Side-chain substitutions in a minibinder against an Enhydrobacter response regulator

The target was a response regulator from Enhydrobacter sp., possibly a single domain of it: MASFNNPKAGQDPGRLDGLNILVAEDDFVIAEYVRTVIEWAGGSAIGPAAMVANARTLAMTEPLDGAVLDIQLRDGDAVPIMDLLDSRGVPFVVLTGHAHTVLPNRFHHAPYLAKPFEEAELIRRLAEALEYGRAPLPAWRHMTSRARGNC

The starting design was a helical minibinder of 73 residues: PSFNEILMRRLARLYLDRARAEHGPNPSEEQIEAAVDELMDAYRELQRPSGESEEVLDEIRARALREMREMAQ

The two are predicted to dock like this:
């Protein structure tokens, strides 16, 4: 069942296995491409949402491990969603086709992905974002939880 | 080509690859159209709250079908 006709057989098809990834993008082709890549990598795409209002609701209510967000959506920019995701400790990748320099400095921690992109680039940027969310500043590492792994 | 056109071609490739995994390396015209129908079903699912004009839907379908046919040659 893993064959050449399924080019994912020799790759890392489970890179996102079990992860819930919010997709906020108003262009169908881009949104569906992102959704398909996420699901092919073993994840679950939440949304996609074309509007800030819908994406914000999902960001408040769904169990999320990460997100892929366009800067501009049908009803406004994605800054409120980014703030909400940061408040929940949910890392994200920013899709850009234009000047991402319009984003506030507080979002420079997020990987940016220029359109157009290949599936491997999307997966790599998501992996980068997940590392940022899972590798907090050293001060955070003083919390008792992570040091408990006497491996 | 625009970034949308590039991504549409890549999306069509992913759907065609799935059809090839199911049906072999040379899917029939009917199998290609079925793959396009799956893509359009996904589009309608994603757009359910907002909806799109039938004109936009027809354009998306035509683009997806053209891309998959070209790749299948």
């Amino acid at each position: 069942m893993a064959s050449f006709n399924n080019p994912k057989a020799g790759q890392d098809p489970g890179r996102l296995d079990g992860l819930n990834i919010l997709v906020a993008e108003d262009d169908f082709v881009i949104a569906e491409y992102v959704r398909t890549v996420i699901e092919w990598a073993g994840g679950s795409a939440i949304g996609p949402a074309a509007m800030v209002a819908n994406a914000r609701t999902l960001a408040m209510t769904e169990p999320l491990d990460g997100a892929v967000l366009d800067i501009q959506l049908r009803d406004g920019d994605a800054v409120p969603i980014m703030d909400l995701l940061d408040s929940r400790g949910v890392p994200f990748v920013v899709l850009t086709g234009h000047a991402h320099t319009v984003l506030p400095n507080r979002f420079h921690h997020a990987p940016y992905l220029a359109k157009p992109f290949e599936e491997a680039e999307l997966i790599r940027r998501l992996a980068e974002a997940l590392e940022y969310g899972r590798a907090p500043l050293p001060a955070w590492r003083h919390m008792t939880s992570r040091a408990r792994g006497n491996c | 080509p625009s970034f949308n056109e590039i991504l549409m071609r890549r999306l069509a490739r992913l759907y065609l690859d799935r059809a090839r995994a199911e049906h072999g390396p040379n899917p029939s015209e009917e199998q290609i159209e079925a793959a396009v129908d799956e893509l359009m079903d996904a589009y309608r699912e994603l757009q359910r709250p907002s909806g799109e004009s039938e004109e936009v839907l027809d354009e998306i379908r035509a683009r997806a079908l053209r891309e998959m046919r070209e790749m299948a040659q």

The target site consisted of a helical face running from F28 to W40, with nearby D27, P48, R74 and the stretch from K115 to E119. The binder's first helix lay across target V29, Y33 and P116, while its second helix covered target F28. All structures and binding effects described here were computed, and none was measured in a laboratory. Each variant was built from the best design so far, the incumbent, and compared with it.

The first variant, L7D, was disfavored by the calculation. Binder L7 had rested against target Y33, P116 and F117, and with aspartate the complex could not be placed reliably. A short, charged side chain probably suited these largely nonpolar surroundings poorly.

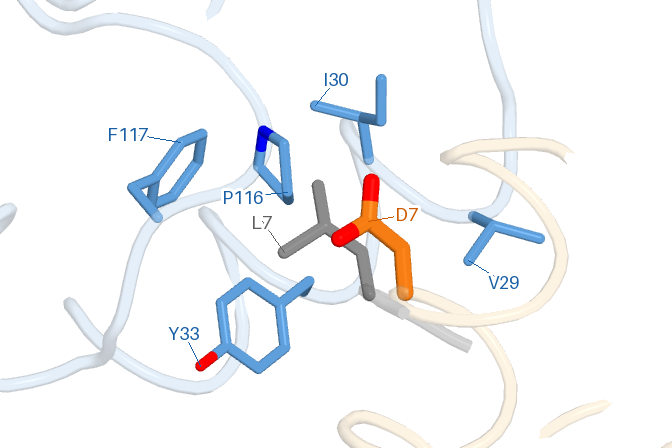
Binder substitution L7D near target Y33, P116 and F117, with the old side chain in gray, the new one in orange and target residues in blue. Here and below, any dashes link polar atoms that lie close in one sampled model; some don't hold up in repeat predictions, and the text doesn't count them.

R20H with P49K left predicted affinity about the same, and neither was kept. Binder position 20 had no lasting contact with either side chain, and both proline and lysine at 49 only grazed target N54.

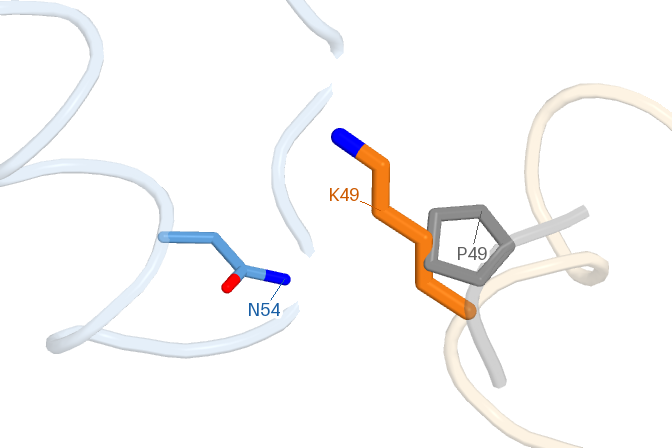
Binder substitution P49K beside target N54.

Predicted affinity was higher with L7Q, which became the incumbent. Binder Q7 retained leucine's contacts with target Y33 and P116, reached V29 and I30, and formed a hydrogen bond to the backbone of F117. Glutamine is longer than aspartate, is uncharged and can donate hydrogen bonds, so it plausibly satisfied a backbone group that leucine could only cover.

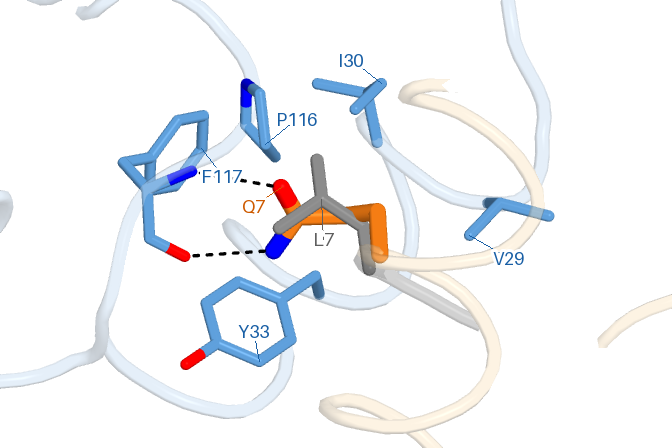
Binder substitution L7Q among target V29, I30, Y33, P116 and F117.

R10K with L11M was strongly disfavored by the calculation. Binder R10 had lain against target Y33, donated a hydrogen bond to the F117 backbone and formed a salt bridge with E118, while L11 had touched E32 and Y33. No dependable binding arrangement emerged for the variant. Lysine keeps the charge but lacks arginine's broad hydrogen-bonding head, although methionine could equally have been responsible.

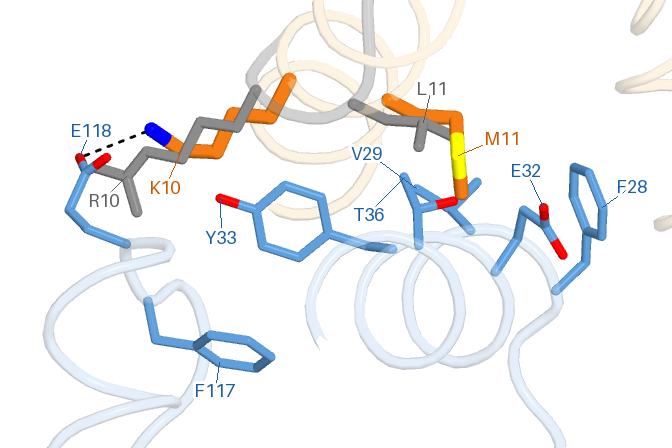
Binder substitutions R10K and L11M near target E32, Y33, F117 and E118.

R10M with D17N was expected to reduce affinity. Binder M10 still touched target Y33, F117 and E118, but could make neither the hydrogen bond nor the salt bridge. N17 gained a contact with target W40. The lost polar bonds were the likelier cause, though the paired substitutions left this unproven.

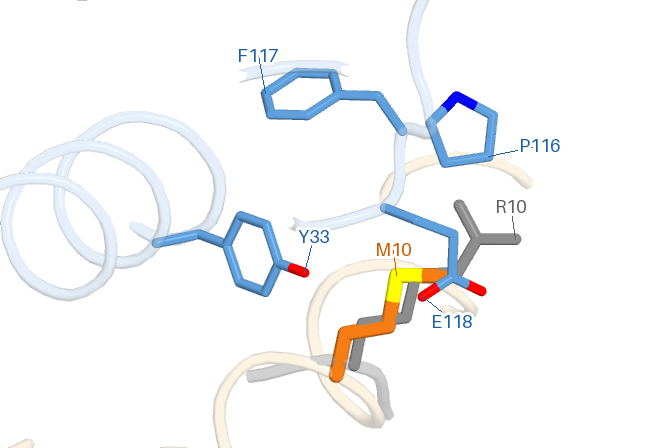
Binder substitution R10M beside target Y33, P116, F117 and E118.

The calculation favored Y43F, and it was carried forward. Tyrosine at this position on the binder's second helix had touched target F28, whereas phenylalanine also reached V29 and E32. Binder E52 came against F28 too, while Q7 lost touch with V29. Removing the hydroxyl may have let the ring settle closer without burying a polar group.

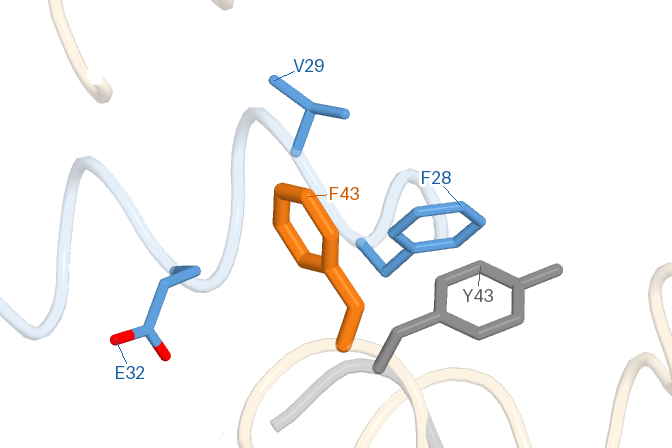
Binder substitution Y43F against target F28, V29 and E32.

M8I made no appreciable difference to predicted affinity and was set aside. Methionine and isoleucine both leaned on target V29, suggesting that either hydrophobic shape could serve at binder position 8.

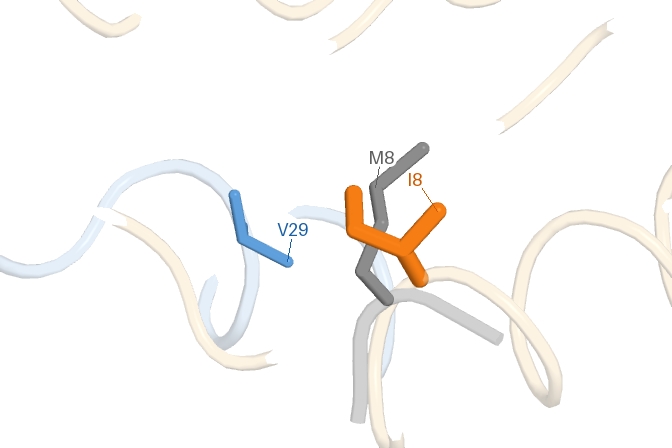
Binder substitution M8I next to target V29.

Predicted affinity was much lower for M8D with R18K. Binder D8 still touched target V29, and K18 reached target W40, where arginine had no persistent contact in this incumbent. The contacts alone did not explain the drop. One possibility was the cost of stripping water from a carboxylate beside valine, but neither substitution was tested alone.

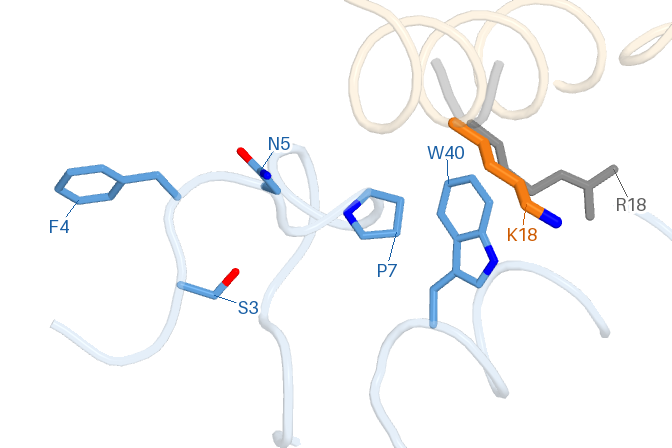
Binder substitution R18K near target F4, N5, P7 and W40.

F3I with N4Q was expected to enhance affinity, and the pair entered the incumbent. Binder I3 preserved phenylalanine's contacts with target K115 and P116 and added G97. Binder N4, which by then only brushed D27, V29 and I30, gave way to a glutamine that lay against target D27 and V29 and hydrogen-bonded to D27. The extra methylene may have brought the amide within better reach, though the credit belonged to the pair.

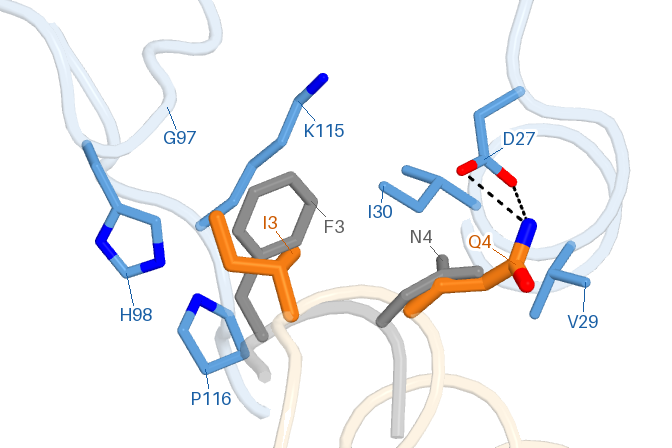
Binder substitutions F3I and N4Q near target D27, V29, G97, K115 and P116.

With L11V and L14F, predicted affinity was essentially unchanged, so the incumbent stayed. Binder V11 kept the contacts with target E32 and Y33. The larger F14 added target F4 and V37 to leucine's contacts with Y33, T36, W40 and E119, but binder Q7 lost its hydrogen bond to the F117 backbone. Gains and losses may have canceled, and wider contact did not by itself make a better design.

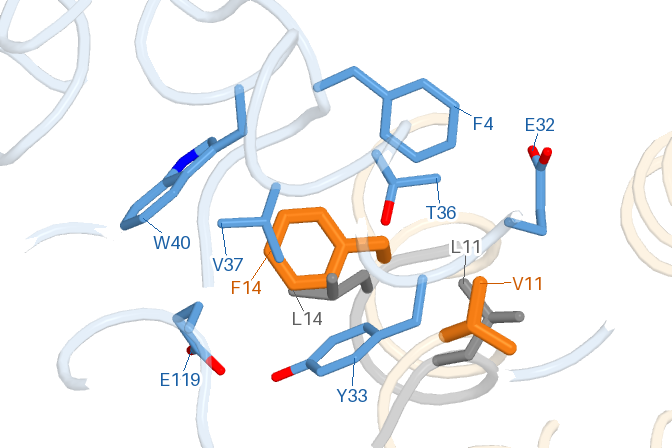
Binder substitutions L11V and L14F near target E32, Y33, T36, V37 and W40.

The calculation was indifferent to I3Y, which was not adopted. Binder Y3 stayed against target K115 and P116 and exchanged G97 for I30. The position appeared to accept a ring about as readily as a branched aliphatic side chain.

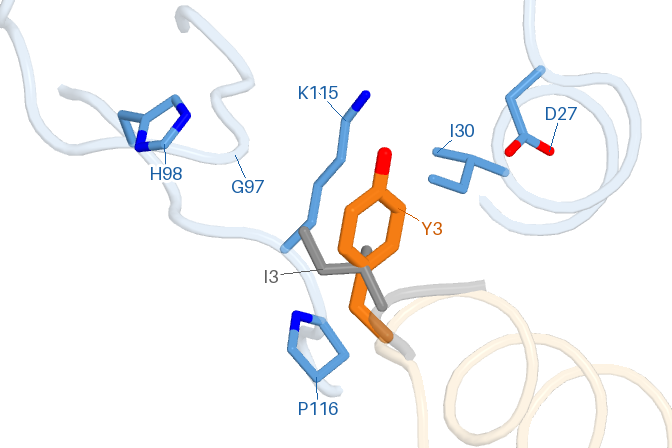
Binder substitution I3Y near target I30, G97, K115 and P116.

R18N also left predicted affinity about level and was dropped. Both binder side chains touched target F4, and asparagine added a hydrogen bond to the backbone of target N5, while binder L14 lost contact with E119. A bond to the target's possibly mobile amino terminus may have been worth little.

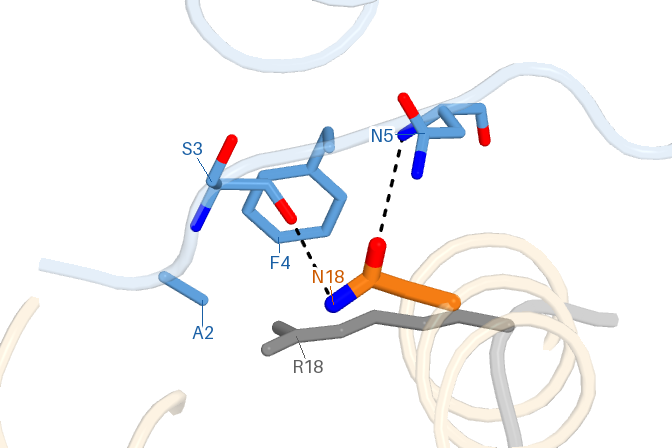
Binder substitution R18N beside target A2, S3, F4 and N5.

I3H with Q4S was expected to reduce affinity sharply. Binder H3 touched the same target residues as isoleucine, and S4 still hydrogen-bonded to target D27. However, serine lost glutamine's close fit against D27 and V29, and binder I60 lost contact with F28. The hydrogen bond alone may have been insufficient, or the polar histidine may have suited P116 poorly; the variant could not separate these explanations.

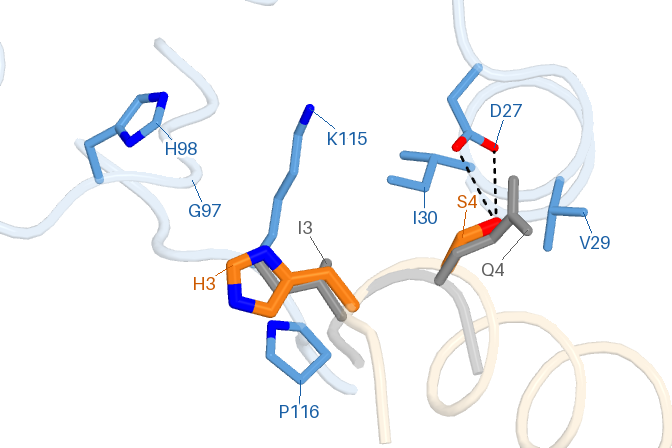
Binder substitutions I3H and Q4S near target D27, V29, G97, K115 and P116.

Predicted affinity hardly moved with I60T, and isoleucine was retained. On the binder's third helix, I60 had touched target F28, while threonine made no lasting contact. This contact seemed dispensable, perhaps because other binder residues already covered the ring.

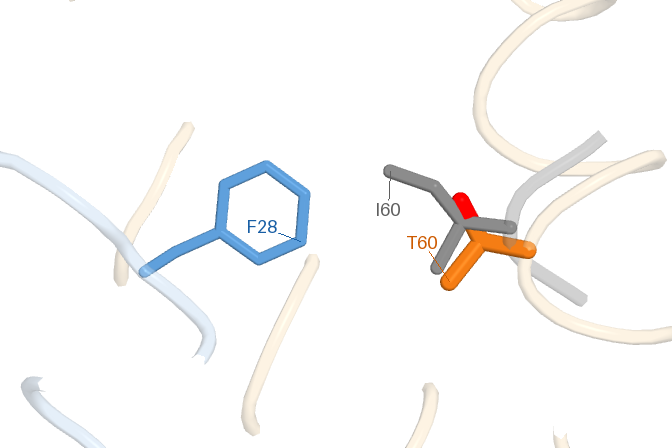
Binder substitution I60T near target F28.

Q47K with P49A was favored by the calculation and became the incumbent. Binder K47 lay against target F28 as glutamine had, and neither residue at 49 held a contact. Elsewhere, binder Y15 and R18 reached target W40 and L11 replaced L14 against T36, while Y15 lost its hydrogen bond to E32 and A42 its contact with E32. The substituted residues' own contacts did not account for the gain. Replacing proline may have regularized the second helix, but that effect was not isolated.

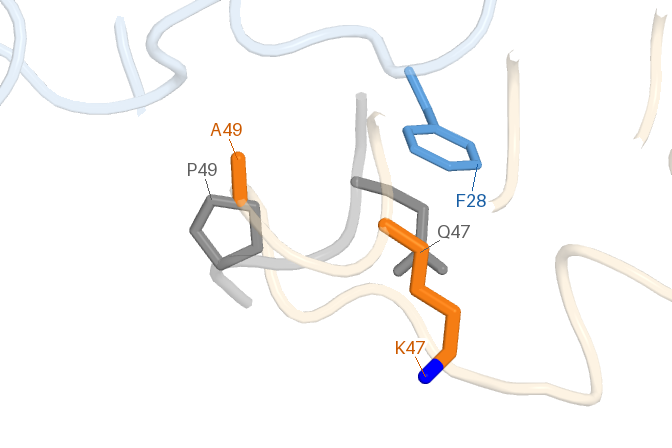
Binder substitutions Q47K and P49A with target F28, the earlier binder laid onto the new pose.

The calculation strongly disfavored I6V with L11D. Binder I6 had touched target P116, and L11 had sat against E32, Y33 and T36; the variant yielded no trustworthy model of the complex. Aspartate would put a negative charge beside target E32 and remove hydrophobic cover from Y33. That seemed more disruptive than shortening isoleucine to valine, although both could have contributed.

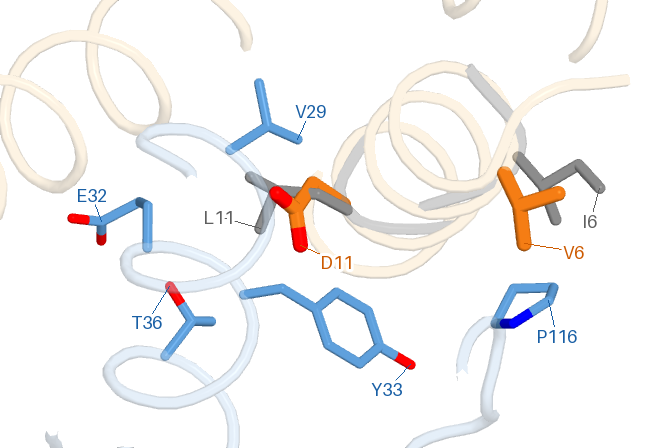
Binder substitutions I6V and L11D near target E32, Y33, T36 and P116, the variant laid onto the earlier design's pose.

Q7L, which restored the starting residue, gave much lower predicted affinity. Binder Q7 had touched target I30, Y33 and P116 and bonded to the F117 backbone. With leucine the binder adopted a different pose, and L7 touched only Y33 and T36. Together with the earlier L7Q result, this suggested that the amide helped hold the first helix in place.

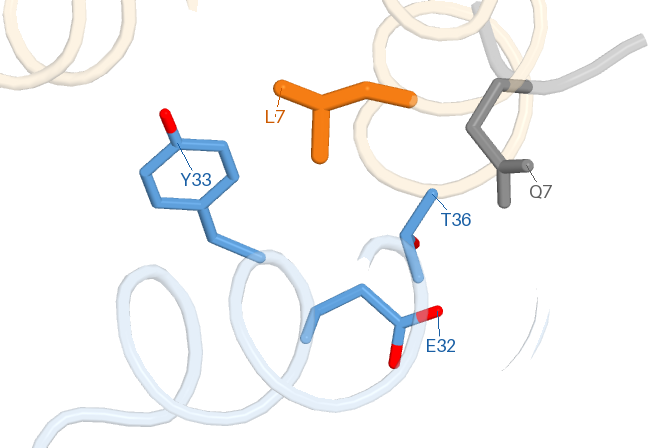
Binder substitution Q7L near target E32, Y33 and T36, the earlier binder laid onto the new pose.

R13T was neither favored nor disfavored by the calculation and was not kept. Binder R13 had only skimmed target E119, and threonine made no persistent contact, so there was apparently little to lose.

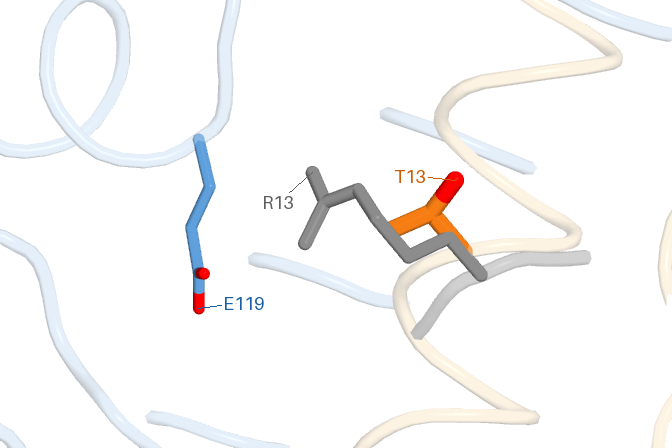
Binder substitution R13T near target E119.

The best design overall carried F3I, N4Q, L7Q, Y43F, Q47K and P49A. Its predicted affinity was far higher than that of the starting design, and its interface was modeled with confidence. Its sequence was: PSIQEIQMRRLARLYLDRARAEHGPNPSEEQIEAAVDELMDAFRELKRASGESEEVLDEIRARALREMREMAQ

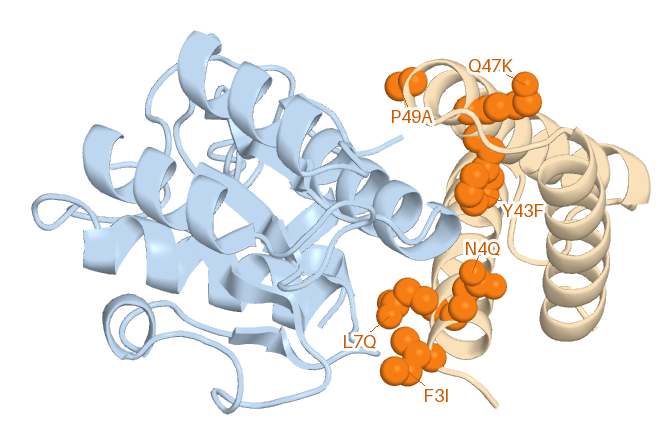
The whole final complex, with the target in pale blue, the binder in pale orange and side chains that differ from the start as orange spheres.

The predictions favored a first helix that combined hydrophobic cover with well-placed polar groups. The clearest preference was for glutamine at binder position 7, lying against target Y33 and P116 and bonding to the F117 backbone. Arginine at 10, which bonded to that backbone and paired with target E118, and glutamine at 4, which reached target D27, were also favored, though only on evidence from paired substitutions. Hydrophobic side chains suited binder positions 3 and 6 by target P116, position 8 by V29, and positions 11 and 14 by Y33.

On the second helix, the predictions favored phenylalanine over tyrosine at binder position 43, and K47 and A49 as a pair. Binder F43, L46 and K47 surrounded target F28, flanked by salt bridges from binder E45 to target R35 and from binder E52 to target R74, which were never tested directly. Binder positions 13, 18, 20 and 60 each tolerated a replacement without benefit. The predictions argued against leucine or aspartate at 7 and, less directly, against aspartate at 8 or 11, replacing R10, or combining histidine at 3 with serine at 4.